Interviewer: How does a nanobody grip a patch where charged side chains, hydrocarbon and exposed backbone lie side by side? That is the problem at this site on heat shock protein 15 from Cellvibrionales.

The target is: MDKVRIDKWLWAARFYKTRALAKVAVESGKIKLEGKKIKPSRQIEINDTLLIRMNFDDFIIEIKALAERRVSAARAKLLYEETPESLRQRGVERAKRQLAQSIARPTRRPNKKQRRLIHKFLES

The starting nanobody is: QVQLQESGGGLVQPGGSLRLSCAASGSTSGITSMGWYRQAPGKQRELVAAISRSGITNYADSVKGRFTISRDNAKNTVYLQMNSLKPEDTAVYYCTADNTRSGVEYWGQGTQVTVSS

Predicted structure:
Amino acid sequence: MDKVRIDKWLWAARFYKTRALAKVAVESGKIKLEGKKIKPSRQIEINDTLLIRMNFDDFIIEIKALAERRVSAARAKLLYEETPESLRQRGVERAKRQLAQSIARPTRRPNKKQRRLIHKFLES
Amino acid sequence: QVQLQESGGGLVQPGGSLRLSCAASGSTSGITSMGWYRQAPGKQRELVAAISRSGITNYADSVKGRFTISRDNAKNTVYLQMNSLKPEDTAVYYCTADNTRSGVEYWGQGTQVTVSS
Repeated sequence: MDKVRIDKWLWAARFYKTRALAKVAVESGKIKLEGKKIKPSRQIEINDTLLIRMNFDDFIIEIKALAERRVSAARAKLLYEETPESLRQRGVERAKRQLAQSIARPTRRPNKKQRRLIHKFLES
Repeated sequence: QVQLQESGGGLVQPGGSLRLSCAASGSTSGITSMGWYRQAPGKQRELVAAISRSGITNYADSVKGRFTISRDNAKNTVYLQMNSLKPEDTAVYYCTADNTRSGVEYWGQGTQVTVSS
């Protein structure tokens, strides 16, 4: 049966710079296999689904190839495929963050929103 | 051990097309992906395109929309269809295969592609 440890695979696929960092990420719950928290030694196989929490984004990928040696950046992209739902969800979350940043920036000086409101009131 | 046999290179006019083939033989069950790199005189070797056993592809920006990589898993053969060729595509094209379990990379001898009037 063809399997690889998840911490090794994450490092090989270049999600983390070192295997130690990959191990820490798994232990801290940033990585889930089929929706469940796991140990760094957990074996994975082709077609397993991983959730990988990175900064602001959750990536949901399917494993498409196994690796035990660190792969070049160009070839690492071939080891997995992000799901269409993952792409959609990240797009939605990015739009929400951008909107929240725009709304959460109050000012007494005219900005784009206030210029629009002022312009509306001044127009007869 | 894996051997890579390239074919399909040659001389073509700008705007023309070529199709490269690369057949892998030997201990091919461990090959994770295959692809093409190229090297023009005085330049560094660069990725052209790569394809995984499951069909996931990666292309250099300079060839997107013009080149298409494909794979016949039963024949362990990878193809590169090169359309709308430009003089800057002139290079030696190397077939590659890798085994990401062992970390071993295999390289063909290269085939010359020349785009000139």

Designer: Every gain, loss and tie here, like every structure, is computed rather than measured. Numbering runs sequentially along each chain, without an antibody scheme. Initially, the binder's CDR2 loop lies against target K64, A74 and L78, while CDR3 meets target R75 and the loop from L66 to V71.

Interviewer: What does T to L at position 32, in CDR1, do?

Designer: Predicted binding is greatly reduced. Binder T32 only grazes target A65 and L79, yet with leucine no reliable binding arrangement emerges. The larger side chain may not fit.

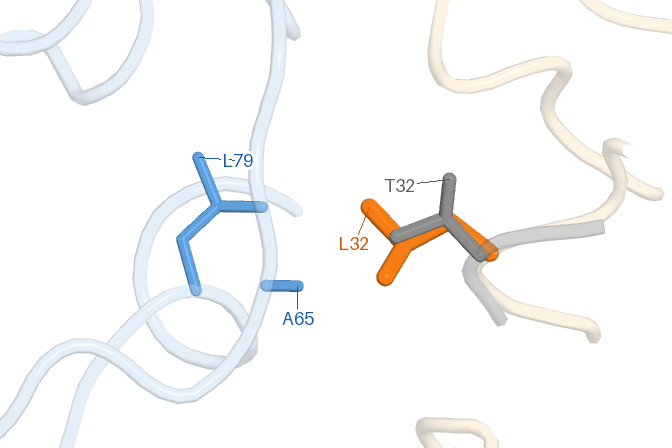
T to L at position 32 near target A65 and L79, with the old side chain gray, the new one orange and target residues blue. Each close-up shows one of several predicted models, with close polar atoms joined by dashes; only those that persist from model to model count as bonds in the text.

Interviewer: And I to L at position 31?

Designer: Predicted binding is essentially unchanged. Neither isomer makes lasting contact with the target from this CDR1 position, and isoleucine stays.

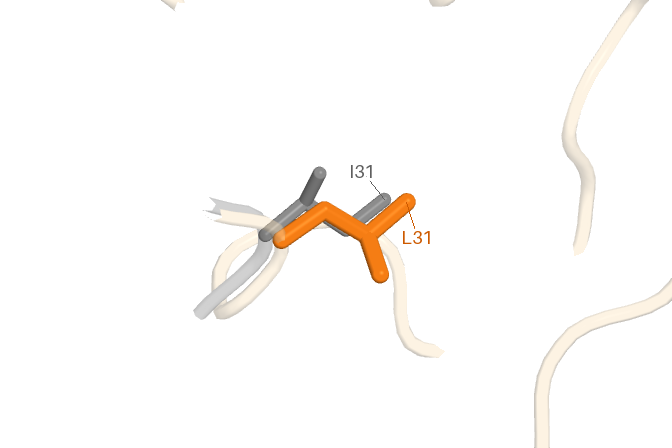
I to L at position 31, with no target residue close enough to draw.

Interviewer: What about S to V at position 54, in CDR2?

Designer: The modelled interface improves, and this candidate becomes the running best. Both residues merely brush target K64, so the contacts do not explain the gain.

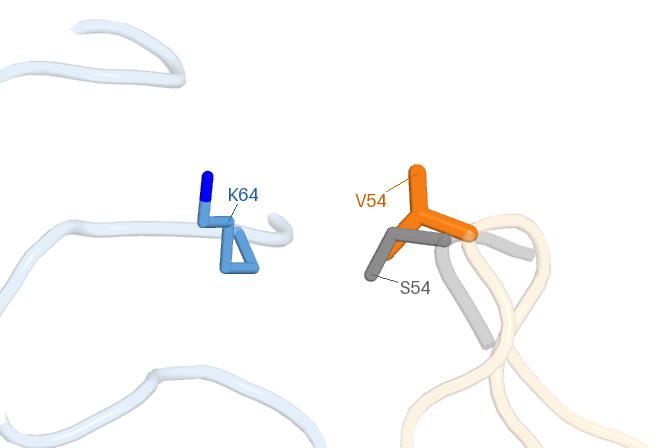
S to V at position 54 beside target K64.

Interviewer: How does G to K at position 103, in CDR3, fare?

Designer: The calculation strongly disfavors it. Glycine hardly reaches target R69, whereas lysine presses against it, bringing positive charges together. Binder D98 also loses its salt bridge to target R75. The cost could come from charge or simply from giving up glycine.

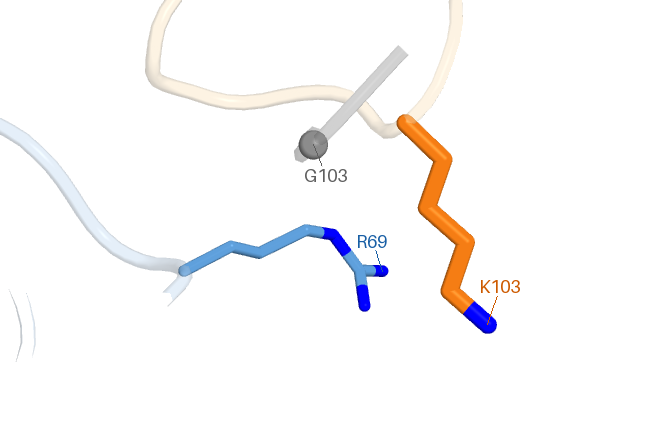
G to K at position 103 beside target R69.

Interviewer: And N to V at position 58, in CDR2?

Designer: Predicted binding stays about level. Asparagine's hydrogen bond to the backbone of target A74 gives way to nonpolar contact with target L78, perhaps an even trade. The running best keeps asparagine.

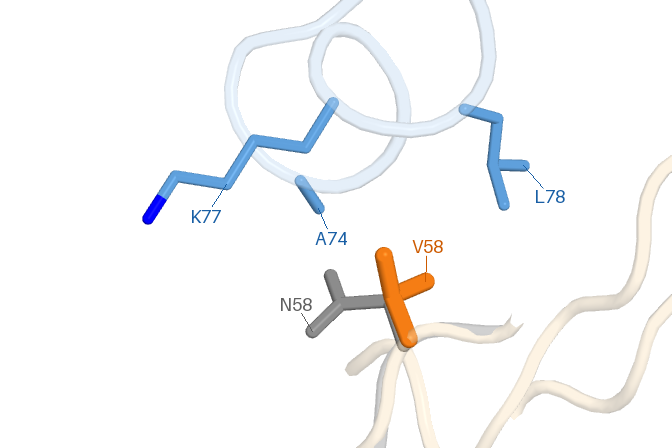
N to V at position 58 with target A74, K77 and L78.

Interviewer: What follows from T to W at position 96, in CDR3?

Designer: The calculation has no real preference, so threonine remains. Its hydrogen bond to target R75 becomes packing by tryptophan. Binder Y37 gains a hydrogen bond to that arginine while binder S33 loses one, and some neighboring packing disappears. These changes may cancel.

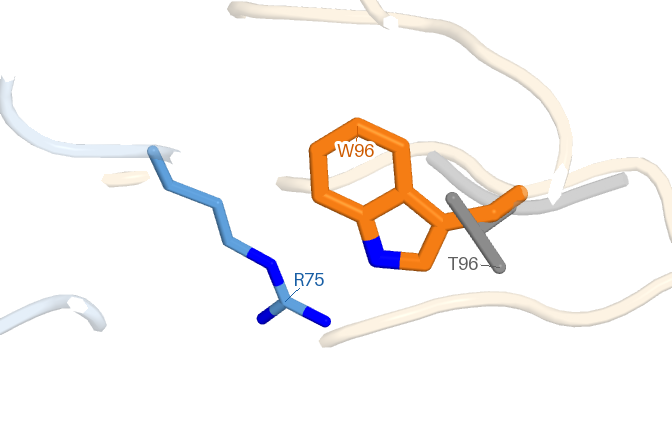
T to W at position 96 beside target R75.

Interviewer: And S to R at position 102, in the same loop?

Designer: Predicted binding is reduced. Either residue only skims target R69. Charge repulsion is conceivable, but the contacts show no clear cause.

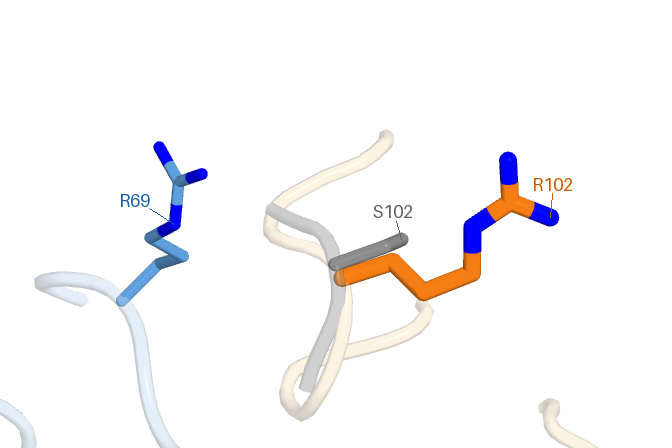
S to R at position 102 near target R69.

Interviewer: What about T to V at position 100?

Designer: The modelled interface deteriorates sharply. In CDR3, T100 hydrogen-bonds to the backbone of target L66, rests against A67 and V71, and pairs its backbone with those of E68 and R69. Valine has a similar shape but yields no convincing complex, which suggests the hydroxyl matters.

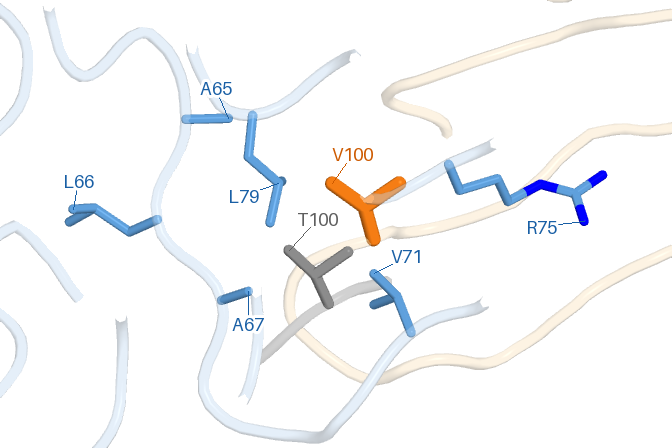
T to V at position 100 with target L66, A67 and V71.

Interviewer: How about S to T at position 52, in CDR2?

Designer: This replacement is disfavored by the calculation. Threonine packs against target L78, which serine scarcely reaches, but binder S33 loses its hydrogen bond to target R75. The extra methyl may disturb the local fit.

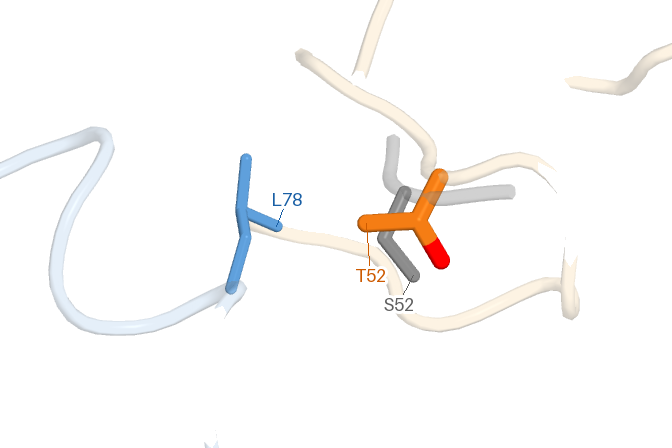
S to T at position 52 beside target L78.

Interviewer: And D to A at position 98, in CDR3?

Designer: Predicted binding is much reduced. Alanine still touches target R75 but cannot form aspartate's salt bridge, and binder T100 loses its backbone hydrogen bond with target R69. The carboxylate probably helps anchor the loop.

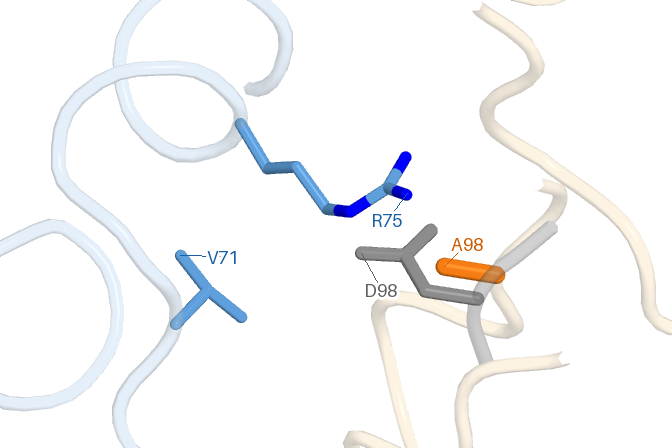
D to A at position 98 with target V71 and R75.

Interviewer: What does T to R at position 100 give?

Designer: A candidate the calculation heavily disfavors, with no dependable placement on the target. Arginine is presumably too long to reproduce threonine's close hydrogen bonding to the target loop.

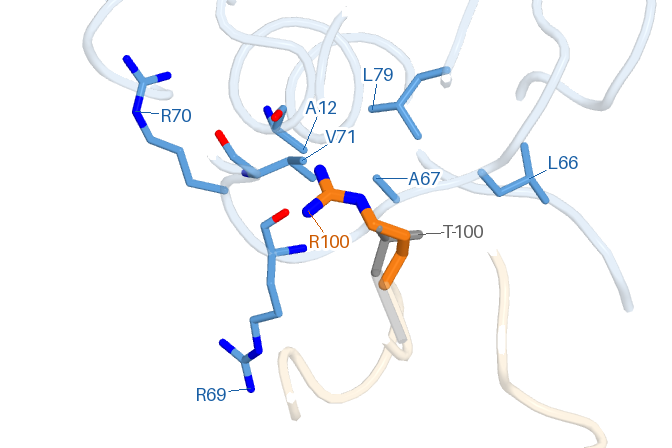
T to R at position 100, laid onto the earlier design's pose, with target L66, A67, R69 and V71.

Interviewer: And N to F at position 58?

Designer: The modelled interface deteriorates severely. Asparagine bonds to the backbone of target A74, while phenylalanine leaves the binding arrangement uncertain. Since valine gives up that bond harmlessly, the ring's bulk is the likelier problem.

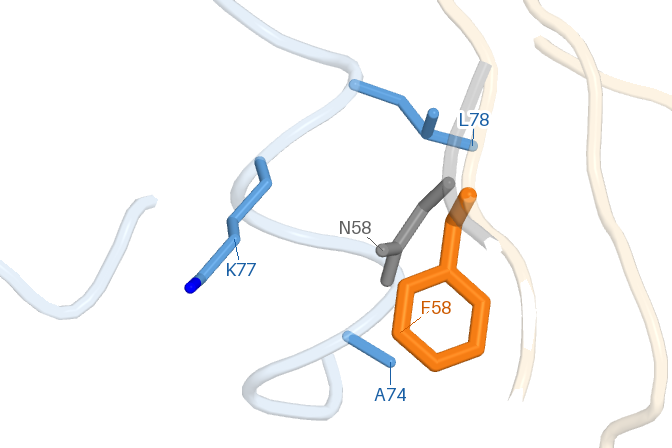
N to F at position 58 with target A74, K77 and L78.

Interviewer: What about A to I at position 50, in CDR2?

Designer: Predicted binding is improved, and I50 joins V54 in the running best. Alanine just grazes target L78, whereas isoleucine nestles against A74, R75 and L78, plausibly filling spare room with hydrocarbon. Binder S52 and E105 gain packing on target L78 and R75 respectively, though binder S33, L47 and R101 give up some contact.

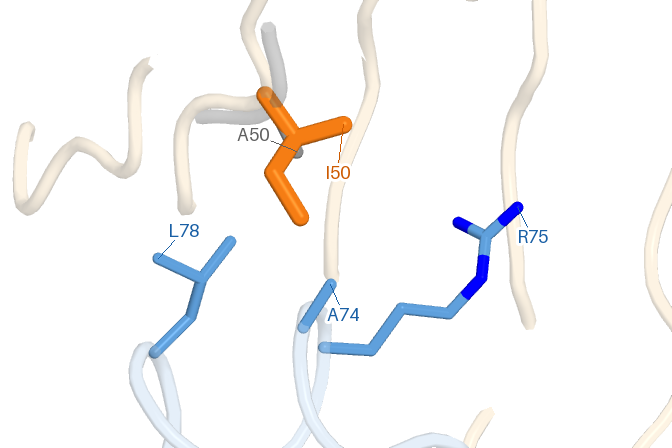
A to I at position 50 with target A74, R75 and L78.

Interviewer: And S to Y at position 52?

Designer: The calculation strongly disfavors it. Serine now sits against target L78, and tyrosine gives no trustworthy complex, probably for lack of space.

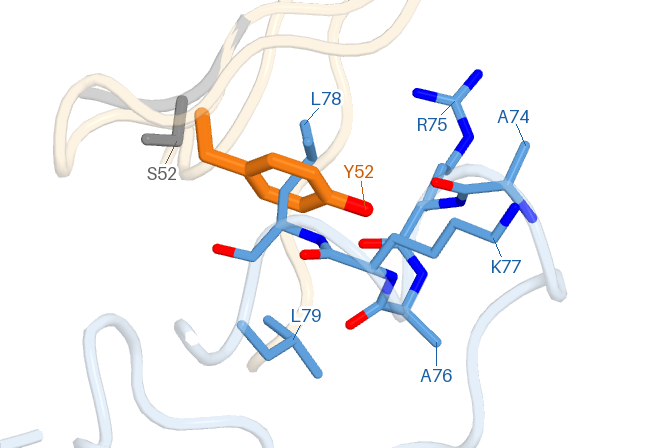
S to Y at position 52, laid onto the earlier design's pose, with target A74 through L79.

Interviewer: How does T to S at position 100 compare?

Designer: Predicted binding is about unchanged, so threonine stays. Serine loses the packing against target V71 but preserves the hydrogen bonds to L66, E68 and R69. That supports the hydroxyl mattering more than the methyl.

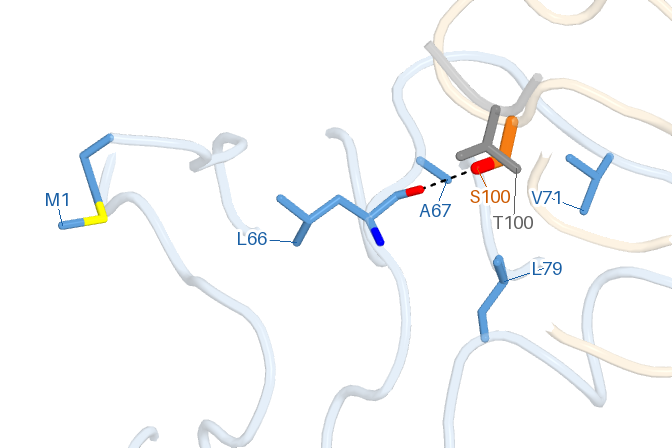
T to S at position 100 with target L66, A67 and V71.

Interviewer: What about G to E at position 103?

Designer: The modelled interface deteriorates. Glutamate lies against target R69, which glycine hardly meets, but forms no salt bridge. Instead, binder D98 switches its salt bridge from target R75 to R69, and binder T100 loses its backbone bond to R69. Even an opposite charge seems to unsettle the loop.

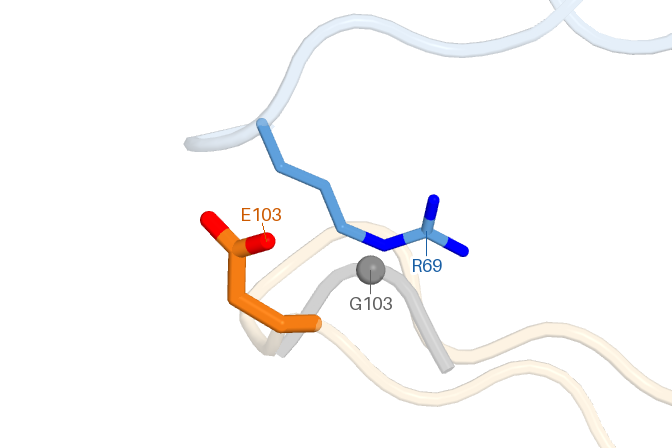
G to E at position 103 beside target R69.

Interviewer: And S to L at position 52?

Designer: Predicted binding is greatly reduced. Leucine might seem a natural partner for target L78, which serine touches, but no credible binding arrangement results. Together with threonine and tyrosine, it points to a size limit.

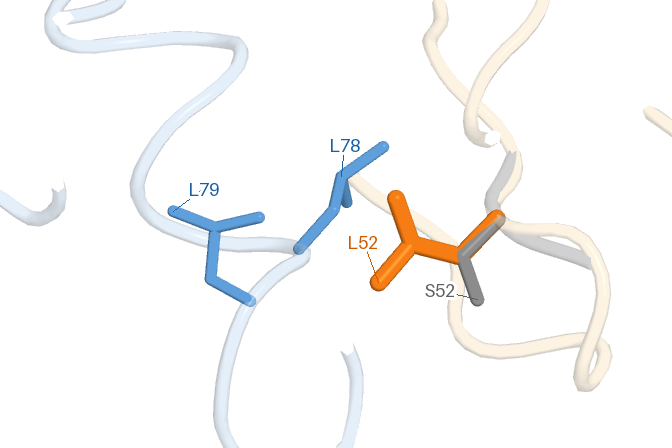
S to L at position 52, laid onto the earlier design's pose, with target L78 and L79.

Interviewer: What does G to L at position 103 do?

Designer: The modelled interface deteriorates markedly, although leucine turns a glancing touch on target R69 into packing. Positive, negative and nonpolar replacements all lose here, suggesting that the loop needs glycine's smallness or backbone freedom.

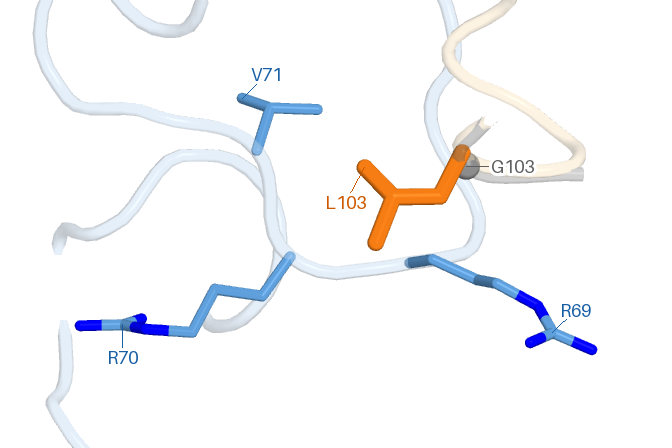
G to L at position 103 with target R69, R70 and V71.

Interviewer: Which candidate is best overall?

Designer: The one combining S to V at position 54 with A to I at position 50. Its predicted binding is greatly improved over the start, and its interface is modelled with confidence.

Its sequence is: QVQLQESGGGLVQPGGSLRLSCAASGSTSGITSMGWYRQAPGKQRELVAIISRVGITNYADSVKGRFTISRDNAKNTVYLQMNSLKPEDTAVYYCTADNTRSGVEYWGQGTQVTVSS

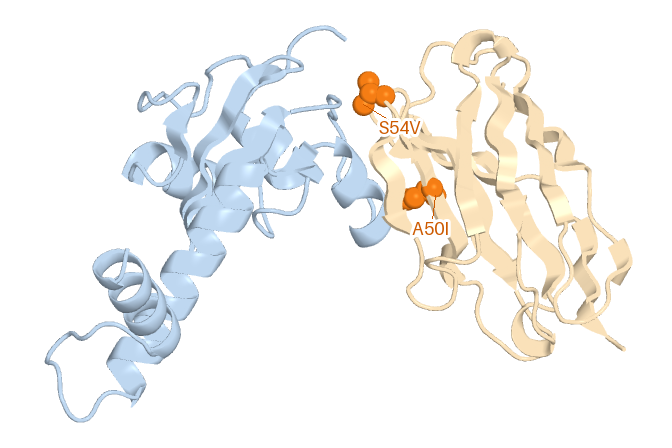
The whole final complex, with the target pale blue, the binder pale orange and the changed side chains, I50 and V54, as orange spheres.

Interviewer: So what does this target want from a binder?

Designer: The predictions favor polar partners around target R75: salt bridges from binder D98 and E105, and a hydrogen bond from T96, though tryptophan is tolerated there. Along the target loop, they favor a small hydroxyl-bearing residue at binder position 100, with R101 pairing with target E68. Around target L78, they favor hydrophobic packing from binder I50 and I56. Valine is preferred to serine at position 54, for reasons that remain unclear.

Extra bulk appears to help only where there is room. In the binder, the calculation disfavors enlarging S52, replacing G103, or removing the charge at 98 or the hydroxyl at 100, along with leucine at 32, phenylalanine at 58 and arginine at 102.